User: What is the target, and where does the binder sit?

Expert: It is an XkdN-like tail assembly chaperone from Paenibacillaceae, or possibly one domain of it. The binder, a nanobody, is modelled against a site made of helices, strand residues and a loop. Nothing is measured in a lab: structures are predicted, and each effect is judged by computation.

User: The target sequence is: MTEVHQETLLRKLLDTEMRPEKKLWMKRFDAEFHIQALDGKTINRIREQASYPTRNGKQVDEEKFGALLIEKACLVPDWTDKALLDAFGPTPTDVIQKRLLAGEIVRLTGDILQLSGFGDEEEAVEEAKN

The starting nanobody, numbered sequentially, is: DVQLVESGGGLVQAGGSLRVSCAASGRTSSLAGMGWFRQAPGKEREFVAAINFILLETYYADSVKGRFTISRDSAKNTVYLQMNSLKPEDTAVYYCAAIKYWLLSAIINPDSQDYWGQGTQVTVSS

Computed backbone of the complex, before any changes:
């Protein structure tokens, strides 16, 4: 009966703390970055942190928003590492902005947002086939 | 896929107002933004206004700031462009567009849009 299926699904919904993860090869570093999805609460907080007042209301600092996405979503590297902060800080977003190229930031933020439920998974599968 | 359908174009006298609508259907959850571009005869398609769904911001071309207002009804997946104080220079085909990238430079760039509507004619007479 459907009760077994529903109980299994309910258990998964109750138990899973898993966020989708993705590994990205970063050619310039000859290394793999690891990112995880962010929930809506975290993205809203990032947007608020990146906002600044203007005459026409609040606006979002796009570069700070992207750096904060990377800071919060990266499992590897750890952007809070003391050696990195001492060398390029004082904040993780300073390190990210100083050490990543603009195109790398665009790629990472795009992948983070897609992993977080933005973007078309069906299109990504089609691109992989081609 | 996403489909965009514009409506609300027409003929209006200078100084008048007009509201155009764009209804989106399909896999609209993938969109990072929607907006309006326009093309006058013999000219290239130019940015008019857009909404960034990720940053929750609106953008306007300098030529329309203060006169045009873009808004969204997310329940209907519809974006509106309220055009006030219309000028003959606003005469164009107005195209709805939608994009998956969240960056401002992509949202305002006609070459970066992933989906286009068929366009609606707006004519402003003297």
């Amino acid at each position: 009966m459907t009760e077994v299926h529903q109980e299994t699904l309910l258990r998964k919904l109750l138990d899973t703390e898993m966020r989708p993860e993705k590994k990205l090869w970063m050619k310039r570093f000859d290394a793999e970055f690891h990112i995880q999805a962010l929930d809506g609460k975290t993205i809203n907080r990032i947007r608020e942190q990146a906002s600044y007042p203007t005459r026409n209301g609040k606006q979002v600092d796009e570069e700070k928003f992207g750096a904060l996405l990377i800071e919060k979503a990266c499992l590897v590297p750890d952007w809070t590492d003391k050696a990195l902060l001492d060398a390029f800080g004082p904040t993780p977003t300073d390190v990210i902005q100083k050490r990543l190229l603009a195109g790398e930031i665009v790629r990472l933020t795009g992948d983070i947002l897609q992993l977080s439920g933005f973007g078309d998974e069906e299109e990504a599968v089609e691109e992989a086939k081609n | 896929d996403v489909q965009l359908v514009e409506s609300g174009g027409g003929l209006v006298q200078a100084g008048g107002s007009l509201r155009v609508s764009c209804a989106a259907s399909g896999r609209t959850s993938s969109l990072a933004g929607m907006g309006w571009f326009r093309q006058a005869p013999g000219k290239e398609r130019e940015f008019v206004a857009a909404i960034n769904f990720i940053l929750l911001e609106t953008y306007y071309a300098d030529s329309v700031k203060g006169r045009f207002t873009i808004s969204r009804d997310s329940a209907k997946n519809t974006v509106y462009l309220q055009m006030n104080s219309l000028k003959p220079e606003d005469t164009a085909v107005y195209y709805c567009a939608a994009i998956k990238y969240w960056l401002l430079s992509a949202i305002i760039n006609p070459d970066s849009q992933d989906y286009w509507g068929q366009g609606t004619q707006v004519t402003v007479s003297s």

What happens when the nanobody takes the mutations Ile54Val, Leu103Met and Leu104Gly?

Expert: In CDR2, Ile54 touches the target's Phe65, Leu113 and Phe118, and its backbone hydrogen-bonds to Arg47. In CDR3, Leu103 grazes target Glu62 and Val106, while Leu104's backbone bonds to Glu62. The step ranks far worse, with no reliable pose. Valine may underfill the hydrophobic patch, and glycine may loosen the loop.

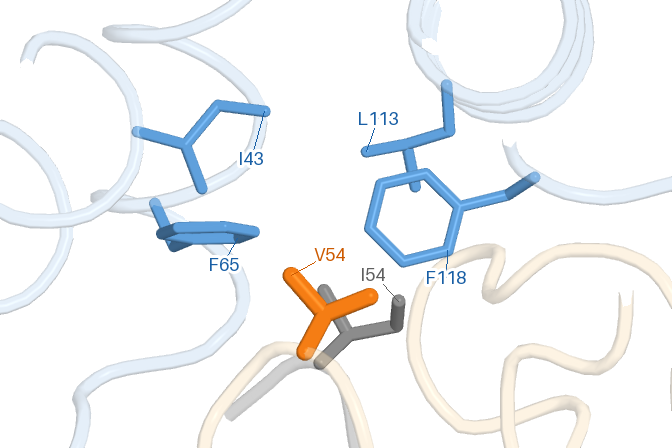
Ile54Val near target Phe65, Leu113 and Phe118, with the old side chain gray, the new orange and the target blue. These views use one predicted model apiece and draw its polar contacts as dashes; the discussion ignores those that don't recur across predictions.

User: What about Ser29Arg, Lys100Tyr and Leu103Asn?

Expert: Ser29 in CDR1 brushes target Gly117 and Gly119, Lys100 in CDR3 forms a salt bridge with target Glu123, and Leu103 makes light contact. This is computed to be strongly unfavorable, leaving the placement uncertain. Losing the charge pair may contribute.

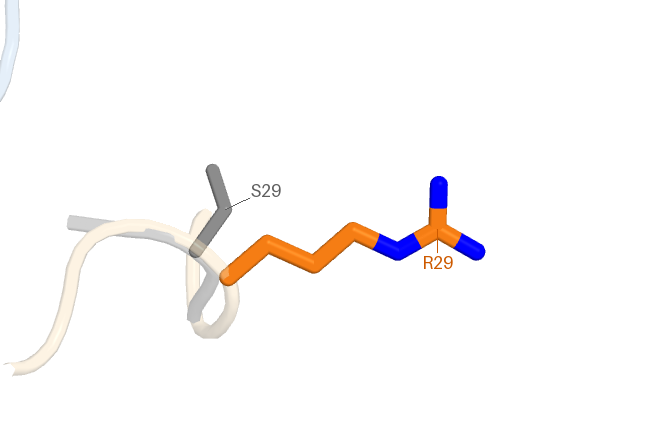
Ser29Arg overlaid on the parent's pose, with no target residue close enough to draw.

User: And Leu55Tyr, Trp102Gly and Leu104Phe?

Expert: Leu55 rests against target Val60 and Phe65, Trp102 spans target Glu62, Phe65, Thr109 and Leu113, and Leu104 supplies its backbone bond. The variant ranks far worse and lacks a dependable pose. Removing the broad indole ring plausibly leaves a cavity.

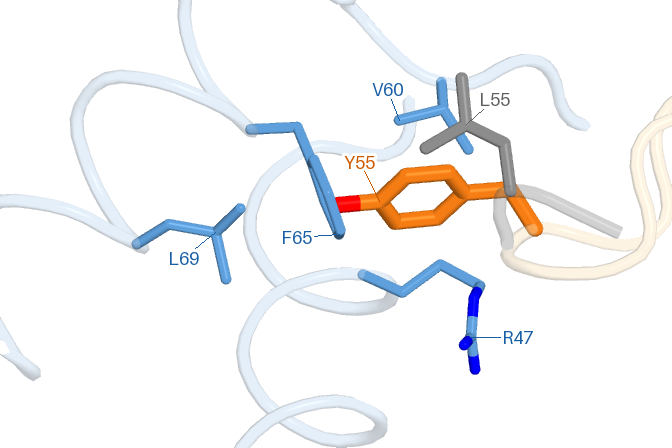
Leu55Tyr overlaid on the parent's pose, near target Arg47, Val60 and Phe65.

User: How do Glu57Asp, Trp102Tyr and Leu104Arg fare?

Expert: Glu57 touches target Val60 and hydrogen-bonds to its backbone, while Trp102 and Leu104 both meet target Glu62. The result is computed to be strongly unfavorable, with no trustworthy pose. Aspartate may fall short, and tyrosine covers less surface than tryptophan.

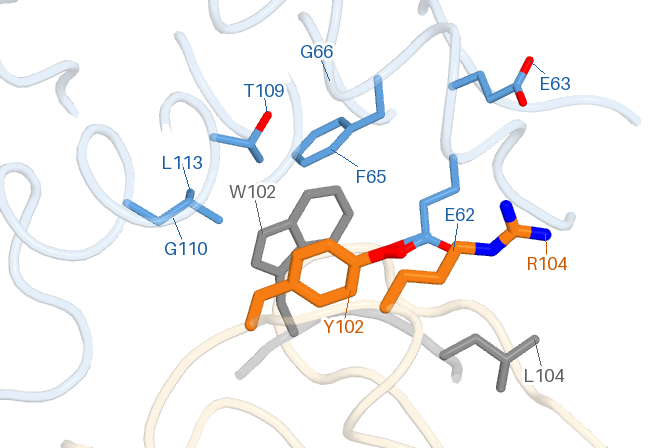
Trp102Tyr and Leu104Arg near target Glu62, Phe65, Thr109 and Leu113.

User: What about Leu56Arg, Glu57Gln and Leu104Arg?

Expert: Leu56 leans on target Arg47, Glu57 bonds to target Val60, and Leu104 to target Glu62. This ranks far better and becomes the parent. Gln57 hydrogen-bonds to target Gln59 and still touches Val60, Arg104 keeps the backbone bond, and Arg56 lies against Arg47 despite their like charges. The added positive charge may suit this acidic target, though no single mutation can take the credit. Arg104's presence here points to the other two mutations for the previous step's loss.

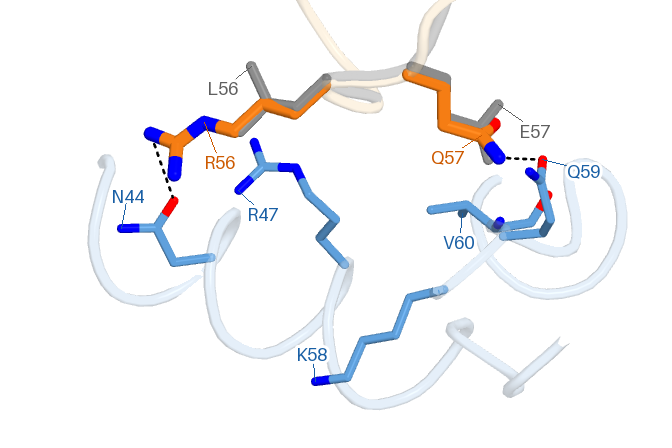
Glu57Gln and Leu56Arg near target Arg47, Gln59 and Val60.

User: From this parent, what do Leu55Val, Tyr59Lys and Leu103Thr do?

Expert: Leu55 now touches target Val60, Glu62 and Phe65. The binder's Tyr59 skims that glutamate, and Leu103 rests on it. The combination ranks far worse, without a credible pose. The shorter side chains at 55 and 103 may leave gaps.

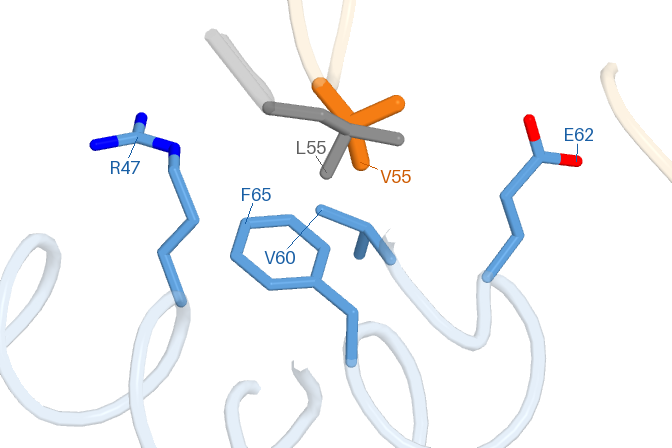
Leu55Val near target Val60, Glu62 and Phe65.

User: And Leu55Gln, Gln57Thr and Lys100Arg?

Expert: Leu55 covers target Val60 and Phe65, Gln57 bonds to target Gln59, and Lys100 now pairs with target Asp120. These are computed to be strongly unfavorable, and the pose is unresolved. A polar amide probably suits the hydrophobic patch poorly, and threonine lacks glutamine's reach.

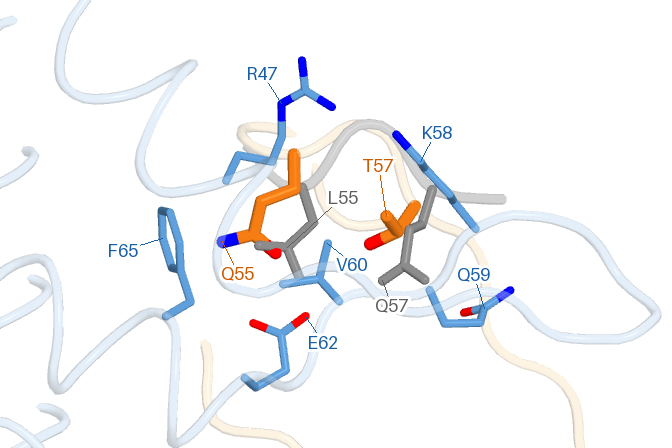
Leu55Gln and Gln57Thr near target Gln59, Val60 and Phe65.

User: What comes of Arg56Glu, Lys100Arg and Ile108Leu?

Expert: Arg56 adjoins target Arg47, Lys100 pairs with target Asp120, and Ile108 has no lasting contact. The step ranks worse. Glu56 gains a salt bridge to Arg47, as does binder Arg27 to target Glu126, but Arg100 only grazes target Glu123, and Leu108 still makes no steady contact. Losing the Asp120 pairing may outweigh those gains.

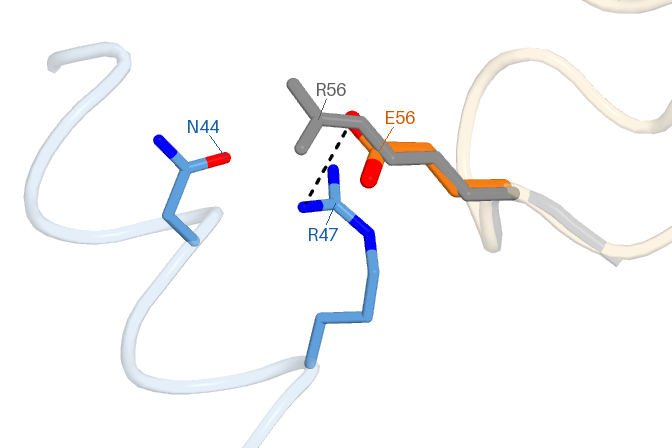
Arg56Glu near target Asn44 and Arg47.

User: What about Ile54Phe, Tyr59Leu and Leu103Phe?

Expert: Ile54 sits among target Phe65, Leu113 and Phe118, while binder Tyr59 and Leu103 border target Glu62. The design ranks far worse, with no convincing placement. A rigid ring may fit poorly where isoleucine nestles.

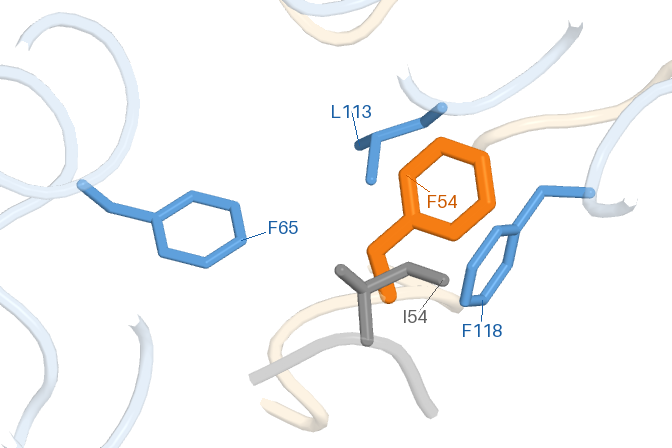
Ile54Phe near target Phe65, Leu113 and Phe118.

User: And Arg27Glu, Leu55Ile and Arg104His?

Expert: Arg27 in CDR1 forms a salt bridge with target Glu121, Leu55 meets target Val60 and Phe65, and Arg104's backbone bonds to target Glu62. The set is computed to be strongly unfavorable, and no firm pose emerges. Glu27 could be repelled by the acidic stretch, and isoleucine branches differently from leucine.

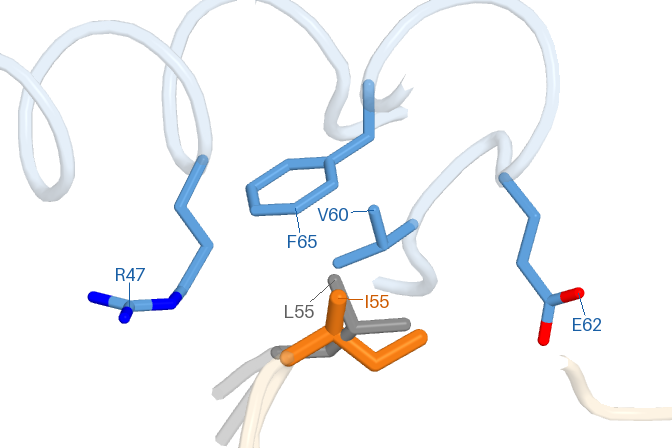
Leu55Ile near target Val60, Glu62 and Phe65.

User: How about Ser30Tyr, Leu103Tyr and Arg104Asn?

Expert: Ser30 touches target Gly119, while Leu103 and Arg104 meet target Glu62. This ranks worse. Tyr30 shifts to target Gln114, Tyr103 reaches Glu62 and Val106, and Asn104 retains the backbone bond. The cost may come from bulk at 30 or lost charge at 104.

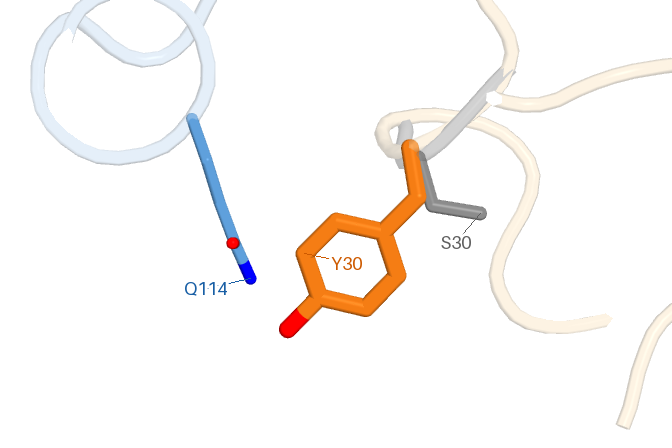
Ser30Tyr near target Gln114, with the parent overlaid on the new pose.

User: What do Arg27Tyr, Ser29His and Arg56Gln do?

Expert: Arg27 pairs with target Glu121, Ser29 brushes the target's loop from Gly117 to Gly119, and Arg56 adjoins target Arg47. The ranking is about the same, so the parent stays. Tyr27 rests on target Asp120, His29 brushes the same loop, and Gln56 still touches Arg47. Neither arginine appears essential, though opposing effects could cancel.

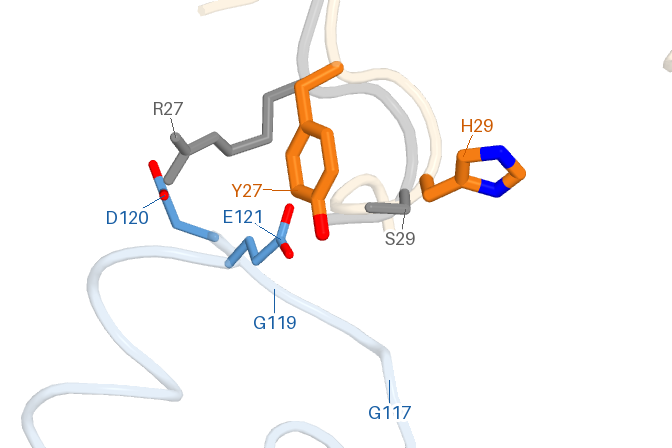
Arg27Tyr and Ser29His near target Gly117, Gly119, Asp120 and Glu121.

User: And Ile54Phe with Lys100His and Leu103Tyr?

Expert: Ile54 occupies the hydrophobic patch, Lys100 pairs with target Asp120, and Leu103 touches target Glu62. This ranks far worse, its pose indeterminate. Tyr103 allows a pose in an earlier step, so Phe54 or the largely uncharged His100 seems likelier to be responsible.

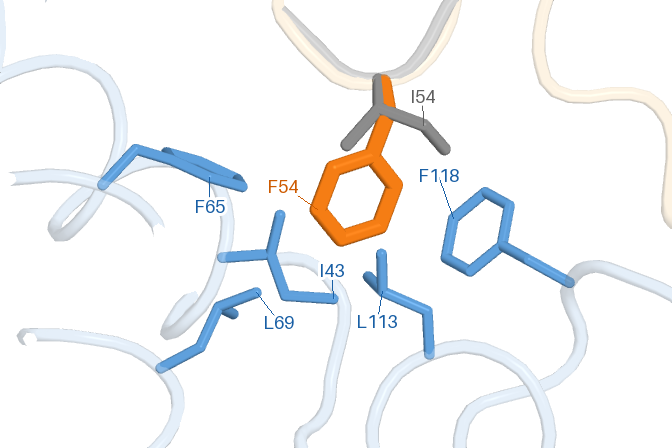
Ile54Phe overlaid on the parent's pose, near target Phe65, Leu113 and Phe118.

User: What about Arg27His, Leu55Gly and Arg56Gln?

Expert: The arginines meet target Glu121 and Arg47 respectively, and Leu55 covers target Val60 and Phe65. The outcome is computed to be strongly unfavorable, without a reliable placement. Since both arginines can be replaced in another variant, the likeliest cause is stripping away Leu55's side chain.

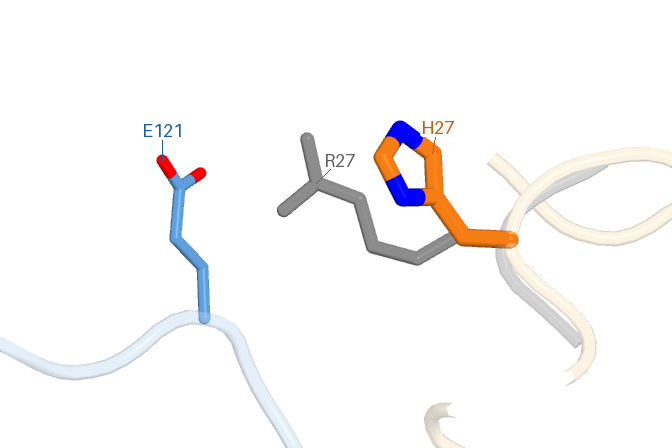
Arg27His overlaid on the parent's pose, near target Glu121.

User: How do Ser30Gly, Leu55Met and Arg56Thr fare?

Expert: Ser30 touches target Gly119, Leu55 target Val60, Glu62 and Phe65, and Arg56 target Arg47. Together they rank worse. Met55 preserves leucine's contacts, and new hydrogen bonds link Gly30's backbone to Gly119's, Thr56 to Arg47, and binder Gln57 to Val60's backbone. These contacts do not explain the decline.

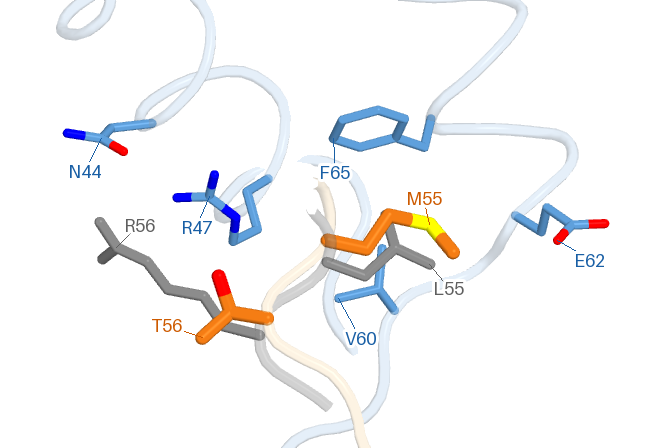
Leu55Met and Arg56Thr near target Arg47, Val60 and Phe65.

User: And Arg27Asp, Ser30Gln and Gln57Phe?

Expert: Arg27 pairs with target Glu121, Ser30 touches target Gly119, and Gln57 bonds to target Gln59. The variant ranks far worse and cannot be placed with confidence. Phenylalanine cannot make that hydrogen bond, and Asp27 may be repelled by the target's acidic residues.

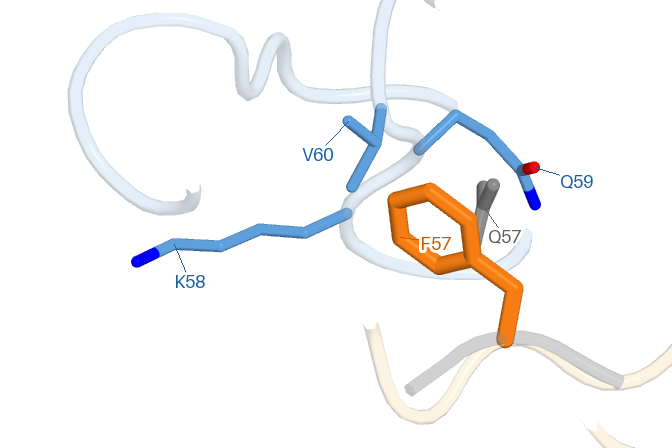
Gln57Phe overlaid on the parent's pose, near target Lys58, Gln59 and Val60.

User: What about Arg56Leu, Lys100Arg and Trp102Tyr?

Expert: Arg56 adjoins target Arg47, Lys100 pairs with target Asp120, and Trp102 covers target Glu62, Phe65, Gly66, Thr109 and Leu113. This is computed to be strongly unfavorable, with no dependable pose. Leu56 and Arg100 each appear in designs that hold a pose, which casts suspicion on losing the tryptophan.

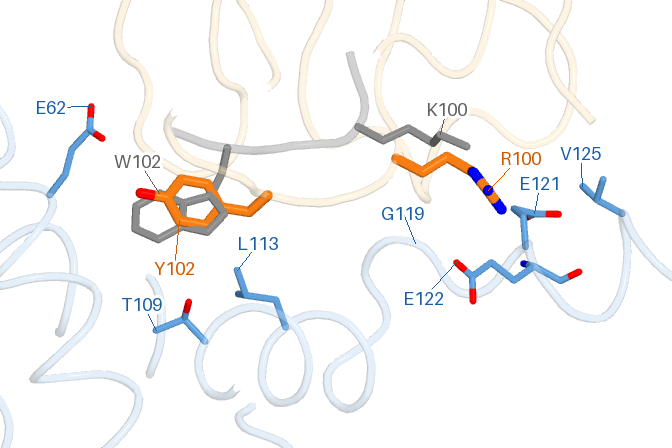
Trp102Tyr and Lys100Arg near target Glu62, Thr109, Leu113 and Glu121.

User: And Tyr101Ser, Ser105Ala and Ser112Gly?

Expert: All are in CDR3, where Tyr101 touches target Val106 and neither serine has a lasting contact. The step ranks better and becomes the parent. None of the new residues steadily touches the target, but Leu103 now rests on Val106, and Gln57 bonds to target Val60's backbone. Smaller side chains at 101 and 112 may let the loop settle differently.

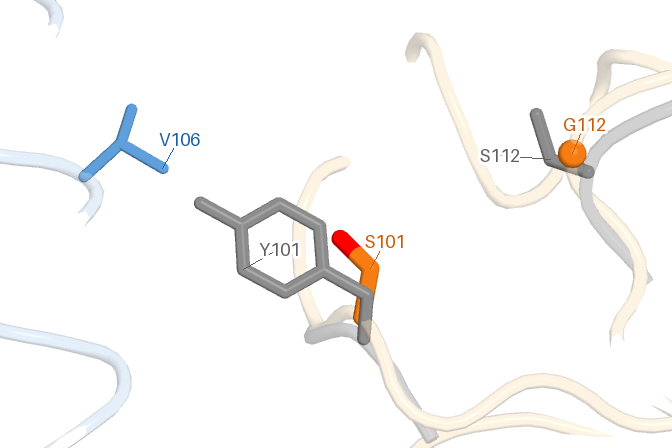
Tyr101Ser and Ser112Gly, with target Val106.

User: Which design is best overall?

Expert: This one, which carries Leu56Arg, Glu57Gln, Tyr101Ser, Leu104Arg, Ser105Ala and Ser112Gly. It ranks far better than the start, and its predicted interface is moderately confident.

Its sequence is: DVQLVESGGGLVQAGGSLRVSCAASGRTSSLAGMGWFRQAPGKEREFVAAINFILRQTYYADSVKGRFTISRDSAKNTVYLQMNSLKPEDTAVYYCAAIKSWLRAAIINPDGQDYWGQGTQVTVSS

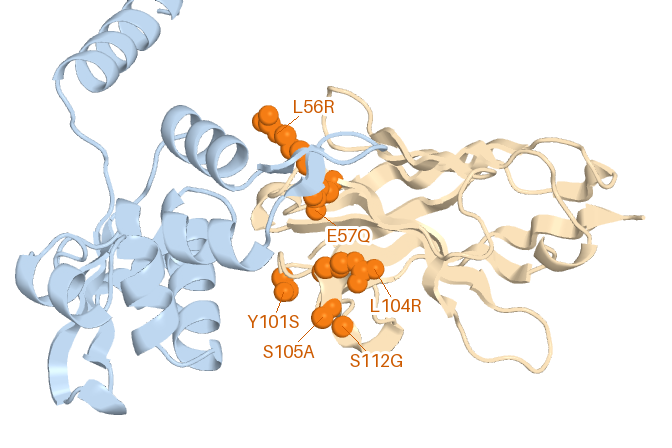
The final complex, with the target pale blue, the binder pale orange and the changed side chains as orange spheres.

User: So what does this target want from a binder?

Expert: The predictions favor a closely fitted hydrophobic core: binder Ile54 against target Phe65, Leu113 and Phe118, Leu55 against Val60 and Phe65, and Trp102 across Phe65, Thr109 and Leu113. Every variant replacing one of these ranks worse, and only the one with Met55 keeps a reliable pose, though mutations always come in groups.

Around that core, they favor glutamine at 57 along the target's Gln59 and Val60, leucine at 103 against Val106, and arginine at 104, whose backbone bonds to Glu62. Lysine at 100 is worth keeping, although its salt bridge is absent from the final model. Position 56 appears to accept arginine or glutamine beside target Arg47.

They argue against resizing the core side chains, putting acidic residues at 27 near target Asp120 and Glu121, and assuming that an extra salt bridge or hydrogen bond makes a better design.